# Antibody Fv variants against a Lachnospiraceae DUF4279 domain-containing protein

Target, whose residues carry no prefix: MDKTNLMVEFSIIGEDFNPEKITKMLMVEPTEYYMKGSKNERNFEMKESCWSISTGYVETLYVSELFDELLHKLTNKKEKIVKLKKEYNLTCKFFIVINIEENIKPAIYLDKEIVEFANFLEAEFDFDMYIY

Starting Fv, with heavy (H:) and light (L:) chains each numbered sequentially: VH: QVQLVESGPALVKPTQTLTLTCSFSGFSLSTYPITVSWIRQPPGKALEWLALIGPNDKKEYSSSLKTRLTISKDTSKSQVVLTMTNMDPVDTATYYCARAVLSLRRRQFYLALWGRGTLVTVSS VL: QPVLTQPPSASGTPGQRVTISCSGSSSNMRRSKISWYQQVPGTAPKLLIYGNDERASGVPDRFSGSKSATSASLAISGLQSEDEADYYCAAAEVSREIYLVFGGGTKLTVL

Co-folded model of the target and the binder:
């Protein structure tokens, strides 16, 4: 039987850039990355390039714990991220995926540090919630 | 245009280790990251998923076969390799590699482009 | 262990609409995204539908997918002789574990 589980992902997204430049500049290995596909790769063509670091799905009731994990890796990199954003015309986004099991709901608390980090990068939050 | 081609032995004896190679044309794994998956189909039977490998070396295996499977890649040769130990006649199947789309946040995993398949017969 | 059930066969005449079902446990079907594959005899499978209802590029719009809490369906309208093939659904688990489970397949005959 599954329990409520959450994932937080931080993504750096652009039209057509090499995500390995992000890895090299930040010295942070991504959890997932892909490049914009060629037109010869029809339906499976990626429409943008993306570099992501994610917590994976974790059995926890606290979204803040997952943000803390990511910020621990990224806080001292934020100025480098701004440099990359300007050089490659990129955007930043947090994705939060919430899988609710047995009506056991998580706490969603975005503290001042999280909000300030996101604002510094002009990052948006995208919540996706599934109730089972 | 991207193409995937499986290669390996057509005949394997019981207990031997099978090694299959998935080769790519139309792009390079060193410059265009993709997720690759392996699937098999015994003659006249259903498809069965085996394993995947992502561009940052993320690996996942079928739970029932994971002790027998190893997936790896060689980006310099644009190849992905699957090994399966202790082959048995029930492992006779056509083996496919496929380009997969995998996204954690979108909760997506599907097989976008398949190779032509290679038949492996396990017989003494 | 998740199991996806498909009827072993289906049939129709040219021009008709045919549906092929794919069912599993309600808990697994709710969490899963479904893809559909066409396999013409002697060839490799080809992606038709992903994400429950998204058509792959180059797939005619007479193919469509849908999903409910307990089942998924592939619909083929305007049936043509070249649609005679085996059809497989697959359910994706993308959470703490990542895997793909296929249905048993449906042999579609065009009369």
């Amino acid at each position: 039987m599954d329990k409520t589980n959450l994932m937080v992902e931080f993504s750096i997204i652009g039209e057509d850039f090499n995500p390995e430049k992000i890895t090299k500049m930040l010295m942070v290995e991504p959890t997932e990355y892909y490049m914009k596909g060629s037109k010869n790769e029809r339906n499976f063509e990626m429409k943008e390039s993306c570099w992501s670091i994610s917590t994976g799905y974790v059995e926890t009731l606290y979204v803040s714990e997952l943000f803390d994990e990511l910020l621990h890796k990224l806080t001292n990199k934020k100025e480098k991220i701004v440099k990359l954003k300007k050089e490659y015309n990129l955007t930043c986004k947090f994705f939060i995926v919430i899988n609710i099991e047995e009506n056991i709901k998580p706490a969603i608390y975005l503290d001042k540090e999280i909000v300030e980090f996101a604002n510094f990068l002009e990052a948006e939050f995208d919540f996706d919630m599934y109730i089972y | 245009q991207v193409q995937l081609v499986e290669s390996g032995p057509a005949l394997v004896k019981p207990t031997q280790t099978l090694t299959l190679t998935c080769s790519f044309s139309g792009f390079s794994l060193s410059t265009y990251p993709i997720t690759v998956s392996w699937i098999r189909q015994p003659p006249g039977k259903a498809l069965e998923w085996l394993a995947l490998i992502g561009p940052n070396d993320k690996k996942e295996y079928s739970s029932s076969l994971k002790t027998r499977l190893t997936i790896s890649k060689d980006t310099s040769k644009s190849q992905v390799v699957l090994t399966m130990t202790n082959m048995d006649p029930v492992d006779t199947a056509t083996y496919y590699c496929a380009r997969a789309v995998l996204s954690l946040r979108r909760r997506q995993f599907y097989l976008a482009l398949w190779g032509r398949g290679t038949l492996v017969t396990v017989s003494s | 262990q998740p199991v996806l059930t498909q009827p072993p066969s289906a049939s129709g005449t040219p021009g008709q609409r045919v549906t092929i079902s794919c069912s599993g446990s309600s808990s697994n079907m709710r969490r899963s995204k479904i893809s559909w594959y066409q396999q013409v005899p002697g060839t490799a499978p080809k992606l038709l539908i992903y994400g429950n209802d998204e058509r792959a590029s180059g797939v005619p719009d007479r193919f469509s997918g849908s999903k409910s809490a307990t089942s998924a369906s592939l619909a083929i309208s305007g049936l043509q002789s070249e649609d005679e093939a085996d059809y497989y659904c697959a359910a994706a688990e993308v959470s703490r574990e990542i895997y793909l489970v296929f249905g048993g397949g449906t042999k579609l005959t065009v009369l």

All structures and effects on binding are estimates from structure prediction, and none was measured.

## 1. L:R31L/L:R55S

This variant was predicted to bind worse than the starting design. In CDR-L1, L:R31 had formed salt bridges with D2 and E101, whereas leucine kept only the packing on Y132. Position L:55 made no steady contact either way, so the lost charge pairing was the likelier cause.

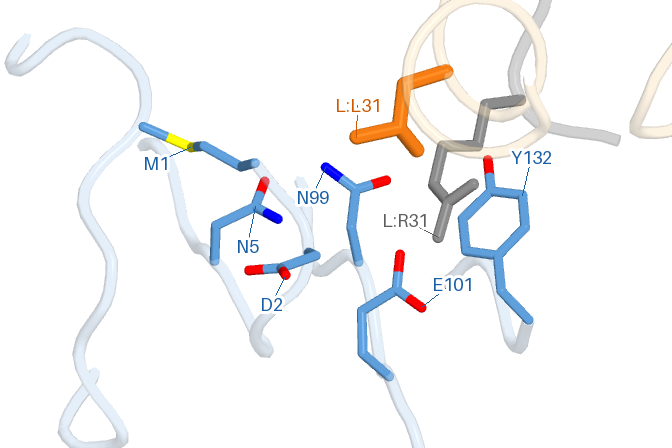
L:R31L near D2, E101 and Y132, with the old side chain gray, the new one orange and target residues blue. The close-ups each come from a single predicted structure, whose polar contacts are dashed; the text counts only contacts that most of the models share.

## 2. H:Y32F/L:S95G

Predicted affinity increased, and this became the best design so far. In CDR-H1, H:F32 gave up tyrosine's hydrogen bond to E41 and lay against M35 and K36 instead of M35, G37 and E41. In CDR-L3, glycine withdrew most of serine's contact with Y57. These changes did not readily explain the gain.

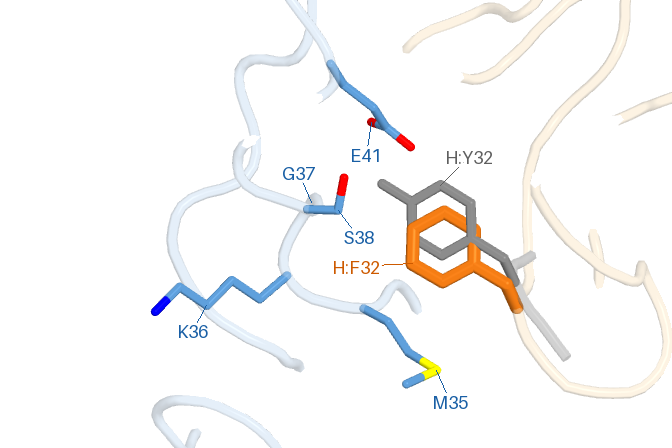
H:Y32F beside M35, K36, G37 and E41.

## 3. H:Y110F/L:V94L

The modelled interaction got much weaker than in variant 2. H:F110 in CDR-H3 only grazed E45, and L:L94 in CDR-L3 brushed Y57 as valine had. Elsewhere, packing on K36, Y34 and Y57 was lost. These conservative mutations may have disturbed the loops, but their own contacts did not account for the drop.

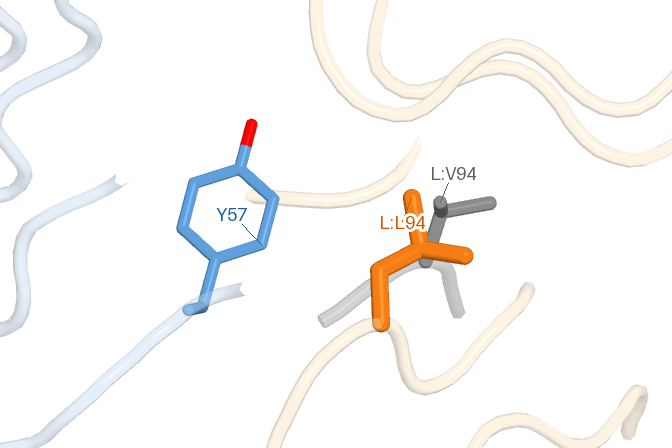
L:V94L next to Y57.

## 4. H:F32E/L:R31L

Predicted binding fell sharply, and the complex could no longer be modelled with confidence. The mutations removed the ring lying on M35 and K36 and the arginine paired with D2 and E101. Both made the binder more negative, which probably suited this acidic surface poorly.

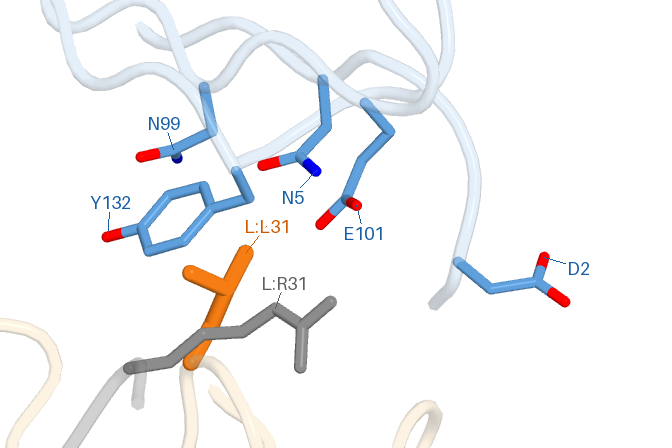
L:R31L with D2, E101 and Y132.

## 5. L:Y50R/L:G95F

This pair was predicted to bind worse than variant 2. Framework residue L:R50 scarcely reached E45. L:F95 packed on Y57, but H:R107 and L:R96 both lost their packing on that tyrosine, suggesting that the new ring displaced useful neighbours.

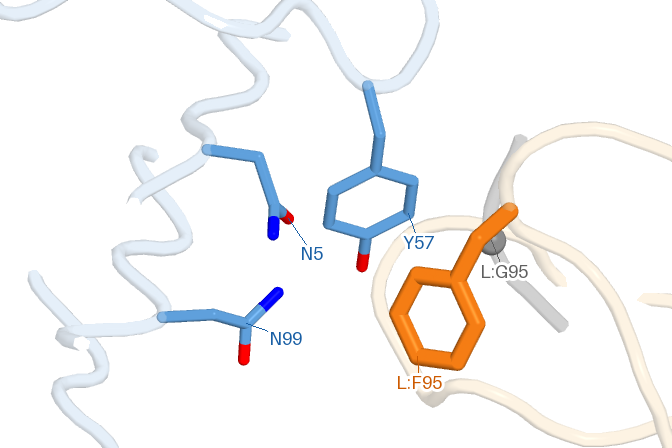
L:G95F near N5, Y57 and N99.

## 6. H:L104Y/H:R106T/H:R107K

Predicted affinity decreased with these CDR-H3 mutations. H:Y104 extended leucine's packing on M7 to T31, G56 and Y57, but lost a backbone hydrogen bond to E32. H:K107 preserved arginine's contacts, including hydrogen bonds to N99 and Y132, while H:T106 lost a faint contact with Y34. The pose shifted and CDR-H1 lost some packing, so the tyrosine could not be judged alone.

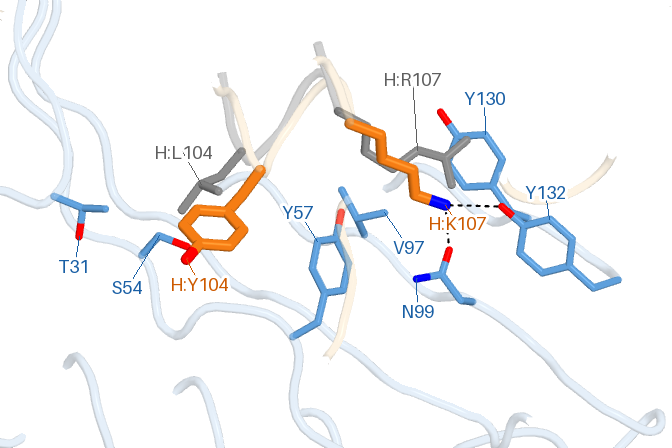
H:L104Y and H:R107K among T31, Y57, N99 and Y132.

## 7. H:L104P/L:R30L

The modelled interaction got weaker. H:P104 still packed on M7 but lost the backbone hydrogen bond to E32, as might be expected of a residue with no amide hydrogen. In CDR-L1, L:L30 kept arginine's packing on Y132 while removing a positive charge.

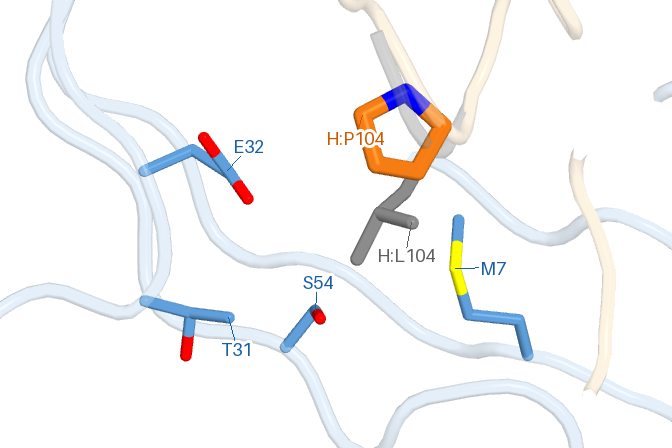
H:L104P beside M7, T31 and E32.

## 8. L:Y50L/L:G95D

Binding was predicted to be worse than for variant 2. Position L:50 remained without a steady partner, and L:D95 only skimmed M1 and Y57. Hydrogen bonds from H:R105 to Y34 and from H:R107 to N99 disappeared, possibly because the added carboxylate unsettled the arginine-rich CDR-H3.

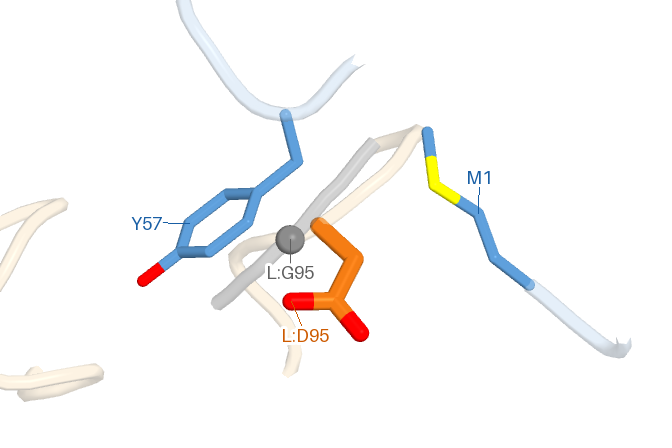
L:G95D near M1 and Y57.

## 9. H:R105N/H:R106L/L:S57T

These mutations lowered predicted affinity. H:N105 still packed on E9 and F95, but the salt bridge to E9 became a neutral hydrogen bond, and the bond to Y34 vanished. H:L106 had no steady partner. A new hydrogen bond from L:T57 in CDR-L2 to E45 apparently did not compensate.

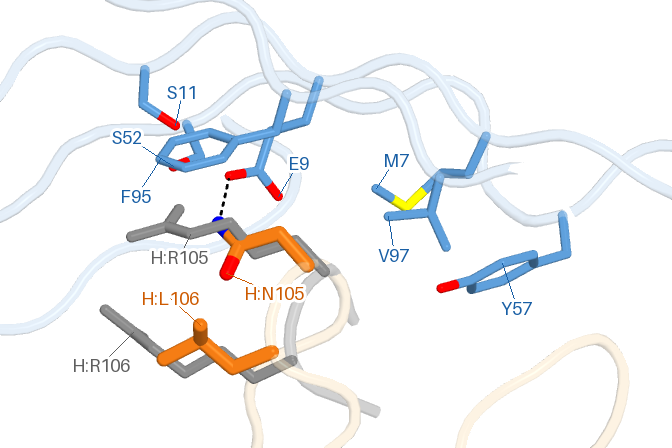
H:R105N and H:R106L with E9, Y57 and F95.

## 10. H:R99L/H:L104K

This variant was predicted to bind far worse, with no reliable pose. H:R99 in CDR-H3 had paired with E41 and packed on F44, while H:L104 had rested on M7. Removing a salt bridge and putting a charge at a hydrophobic contact could each have contributed.

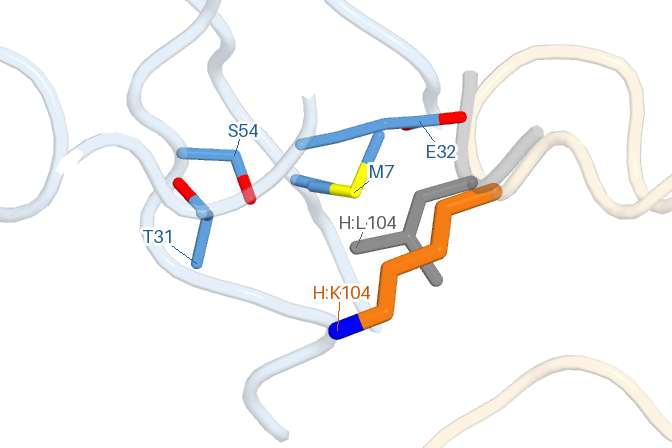
H:L104K with M7, T31, E32 and S54.

## 11. H:L104F/H:A112G/L:R96P

The modelled interaction got stronger, and this replaced variant 2 as the best design so far. H:F104 spread over M7, T31, S54, G56 and Y57, keeping the backbone hydrogen bond to Y57 but not to E32. In CDR-L3, L:P96 gave up the E59 salt bridge and packed on N5, Y57 and E59. H:G112 in CDR-H3 was marginal, like the alanine before it.

The pose shifted, trading heavy-chain contacts at M35 and K36 for new ones at E29, P30 and T31. Broader packing plausibly drove the gain, though no mutation was isolated.

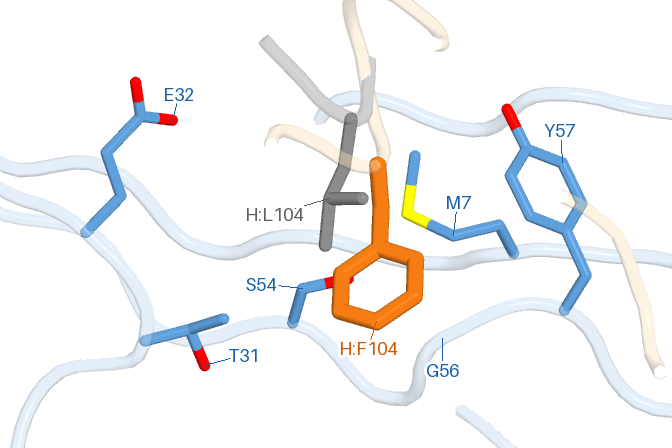
H:L104F among M7, T31, S54, G56 and Y57.

## 12. H:L29P/L:N28L

Predicted affinity was about the same as for variant 11, which was retained. Neither position, in CDR-H1 and CDR-L1 respectively, contacted the target steadily before or after, consistent with the lack of effect.

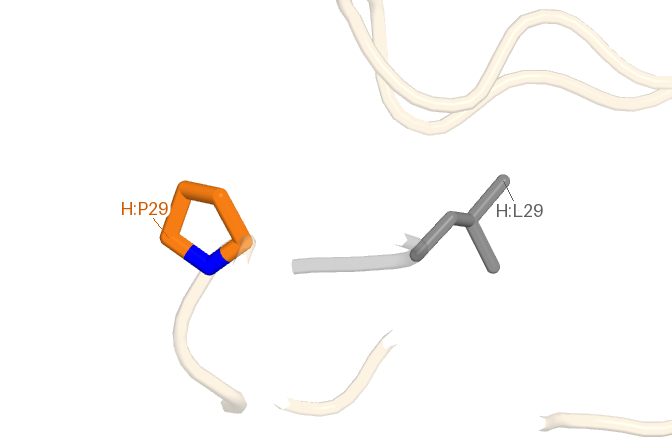
H:L29P, with the old binder laid onto the new pose and no target residue close enough to draw.

## 13. H:F32G/H:N56D

The modelled interaction hardly changed, and neither mutation was kept. H:G32 lost most of the ring's packing on Y33. In CDR-H2, H:D56 exchanged asparagine's hydrogen bonds with E29 for a salt bridge to the target's K73. Either the effects offset each other or these contacts mattered little.

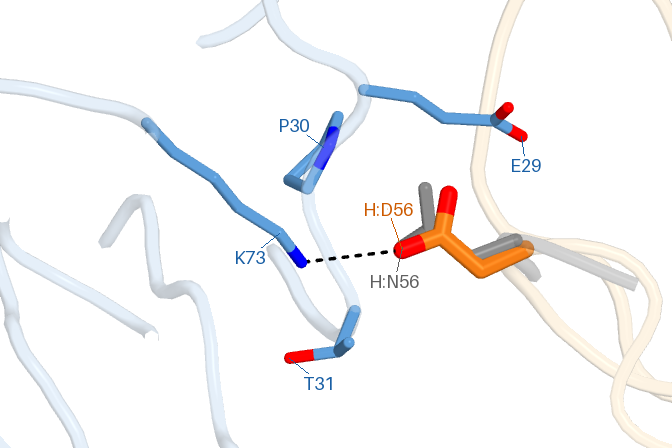
H:N56D near the target's E29, P30, T31 and K73.

## 14. L:R30N/L:R55D/L:V94A

Predicted affinity dropped steeply from variant 11. L:N30 stayed on Y132 but lost the salt bridge that L:R30 made with E101 in that design. L:D55 in CDR-L2 lost a slight contact with N43, and L:A94 was apparently too small to keep valine's packing on Y57. The pose moved, pulling H:F104 off T31 and G56.

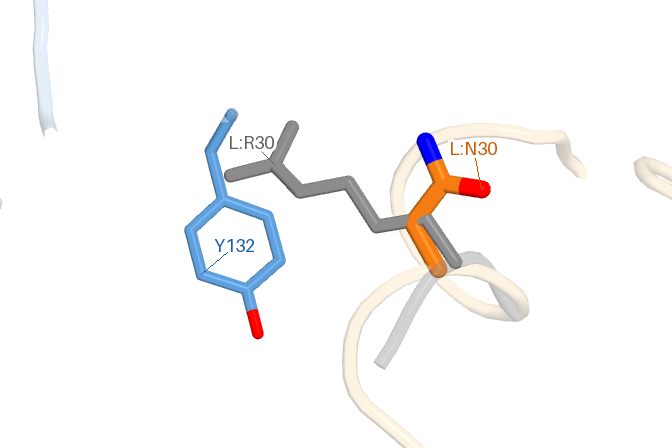
L:R30N beside Y132, with the old binder laid onto the new pose.

## 15. L:Y50T/L:S57Q

This variant was predicted to bind about as well as variant 11 and was not carried forward. L:T50 lost tyrosine's packing on R42, while L:Q57 reached K39. This edge of the interface seemed tolerant of such an exchange.

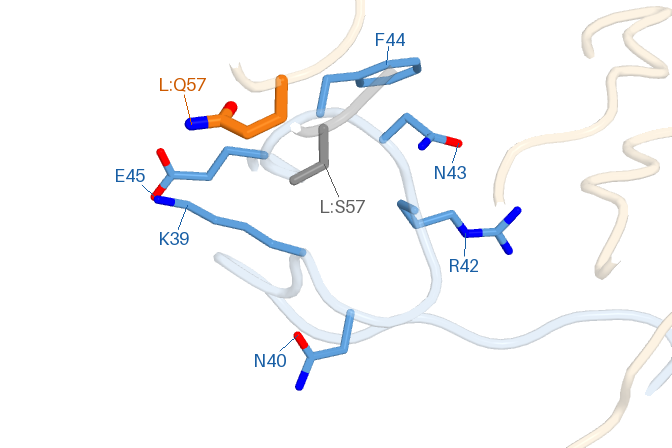
L:S57Q by K39, R42 and N43.

## 16. H:L113P/L:R31M

The modelled interaction weakened. L:M31 kept the packing on Y132 but could not pair with E101, echoing leucine at this position. H:P113 in CDR-H3 lost only a glancing contact with E41, though it may have altered the loop, since H:R107 also lost its hydrogen bond to Y132.

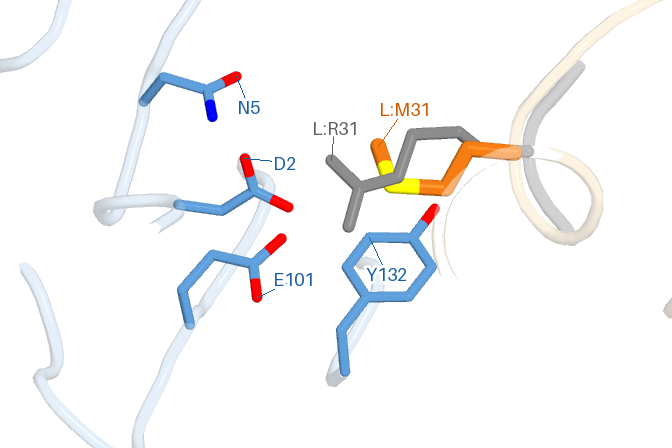
L:R31M near D2, E101 and Y132.

## 17. H:F104L/H:R105N/H:R106K

This variant was predicted to bind worse than variant 11. H:L104 held on to Y57 alone, and H:N105 again reduced the E9 salt bridge to a hydrogen bond. H:K106, despite its charge, kept neither arginine's salt bridge to E32 nor its hydrogen bond to Y34. The pose shifted away from E29, P30 and T31.

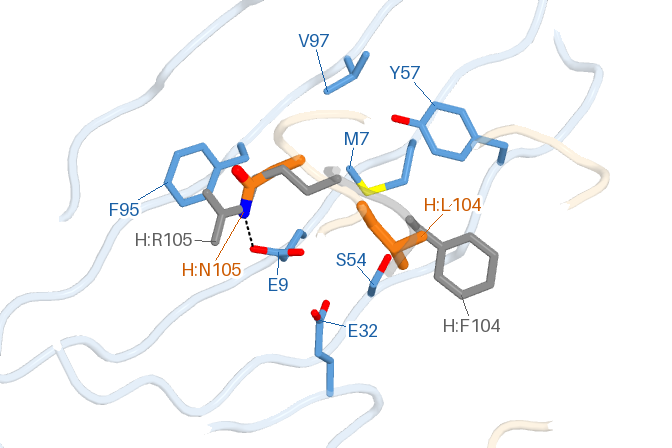
H:F104L and H:R105N with M7, E9, Y57 and F95.

## What the predictions favor

Variant 11 was the best overall, with a confidently modelled interface and far better predicted binding than the start. It carried H:Y32F/H:L104F/H:A112G/L:S95G/L:R96P.

Final sequence: VH: QVQLVESGPALVKPTQTLTLTCSFSGFSLSTFPITVSWIRQPPGKALEWLALIGPNDKKEYSSSLKTRLTISKDTSKSQVVLTMTNMDPVDTATYYCARAVLSFRRRQFYLGLWGRGTLVTVSS VL: QPVLTQPPSASGTPGQRVTISCSGSSSNMRRSKISWYQQVPGTAPKLLIYGNDERASGVPDRFSGSKSATSASLAISGLQSEDEADYYCAAAEVGPEIYLVFGGGTKLTVL

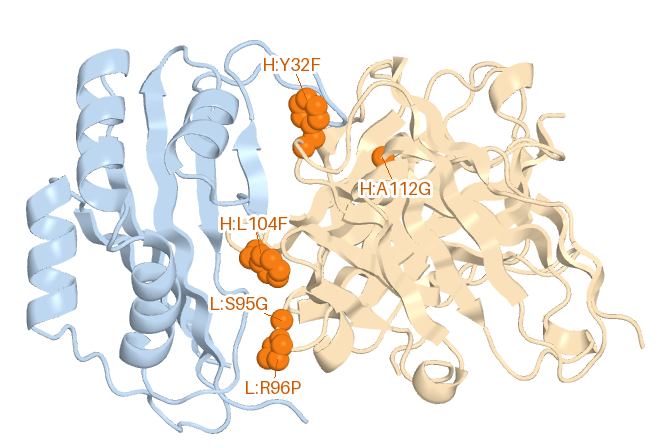
The whole final complex, with the target pale blue, the binder pale orange and side chains that differ from the start as orange spheres.

Because mutations always came in groups, each positional preference is an inference. The predictions favored phenylalanine at H:104, covering the patch from M7 to Y57, with compact L:V94 and L:P96 also packing on Y57. Around this core they favored arginines: H:R105 for E9 and F95, H:R106 for E32 and Y34, and L:R30 and L:R31 for E101 and Y132. H:R107 supplied hydrogen bonds to N99 and Y132, which lysine also made.

The changes to avoid were neutral replacements for those arginines, proline or lysine at H:104, and a bulky or acidic residue at L:95. Extra ring contacts were no guarantee, as the H:Y104 and L:F95 variants showed. In the final pose, H:29, H:32, H:56, L:28, L:50 and L:57 appeared to be the most forgiving positions.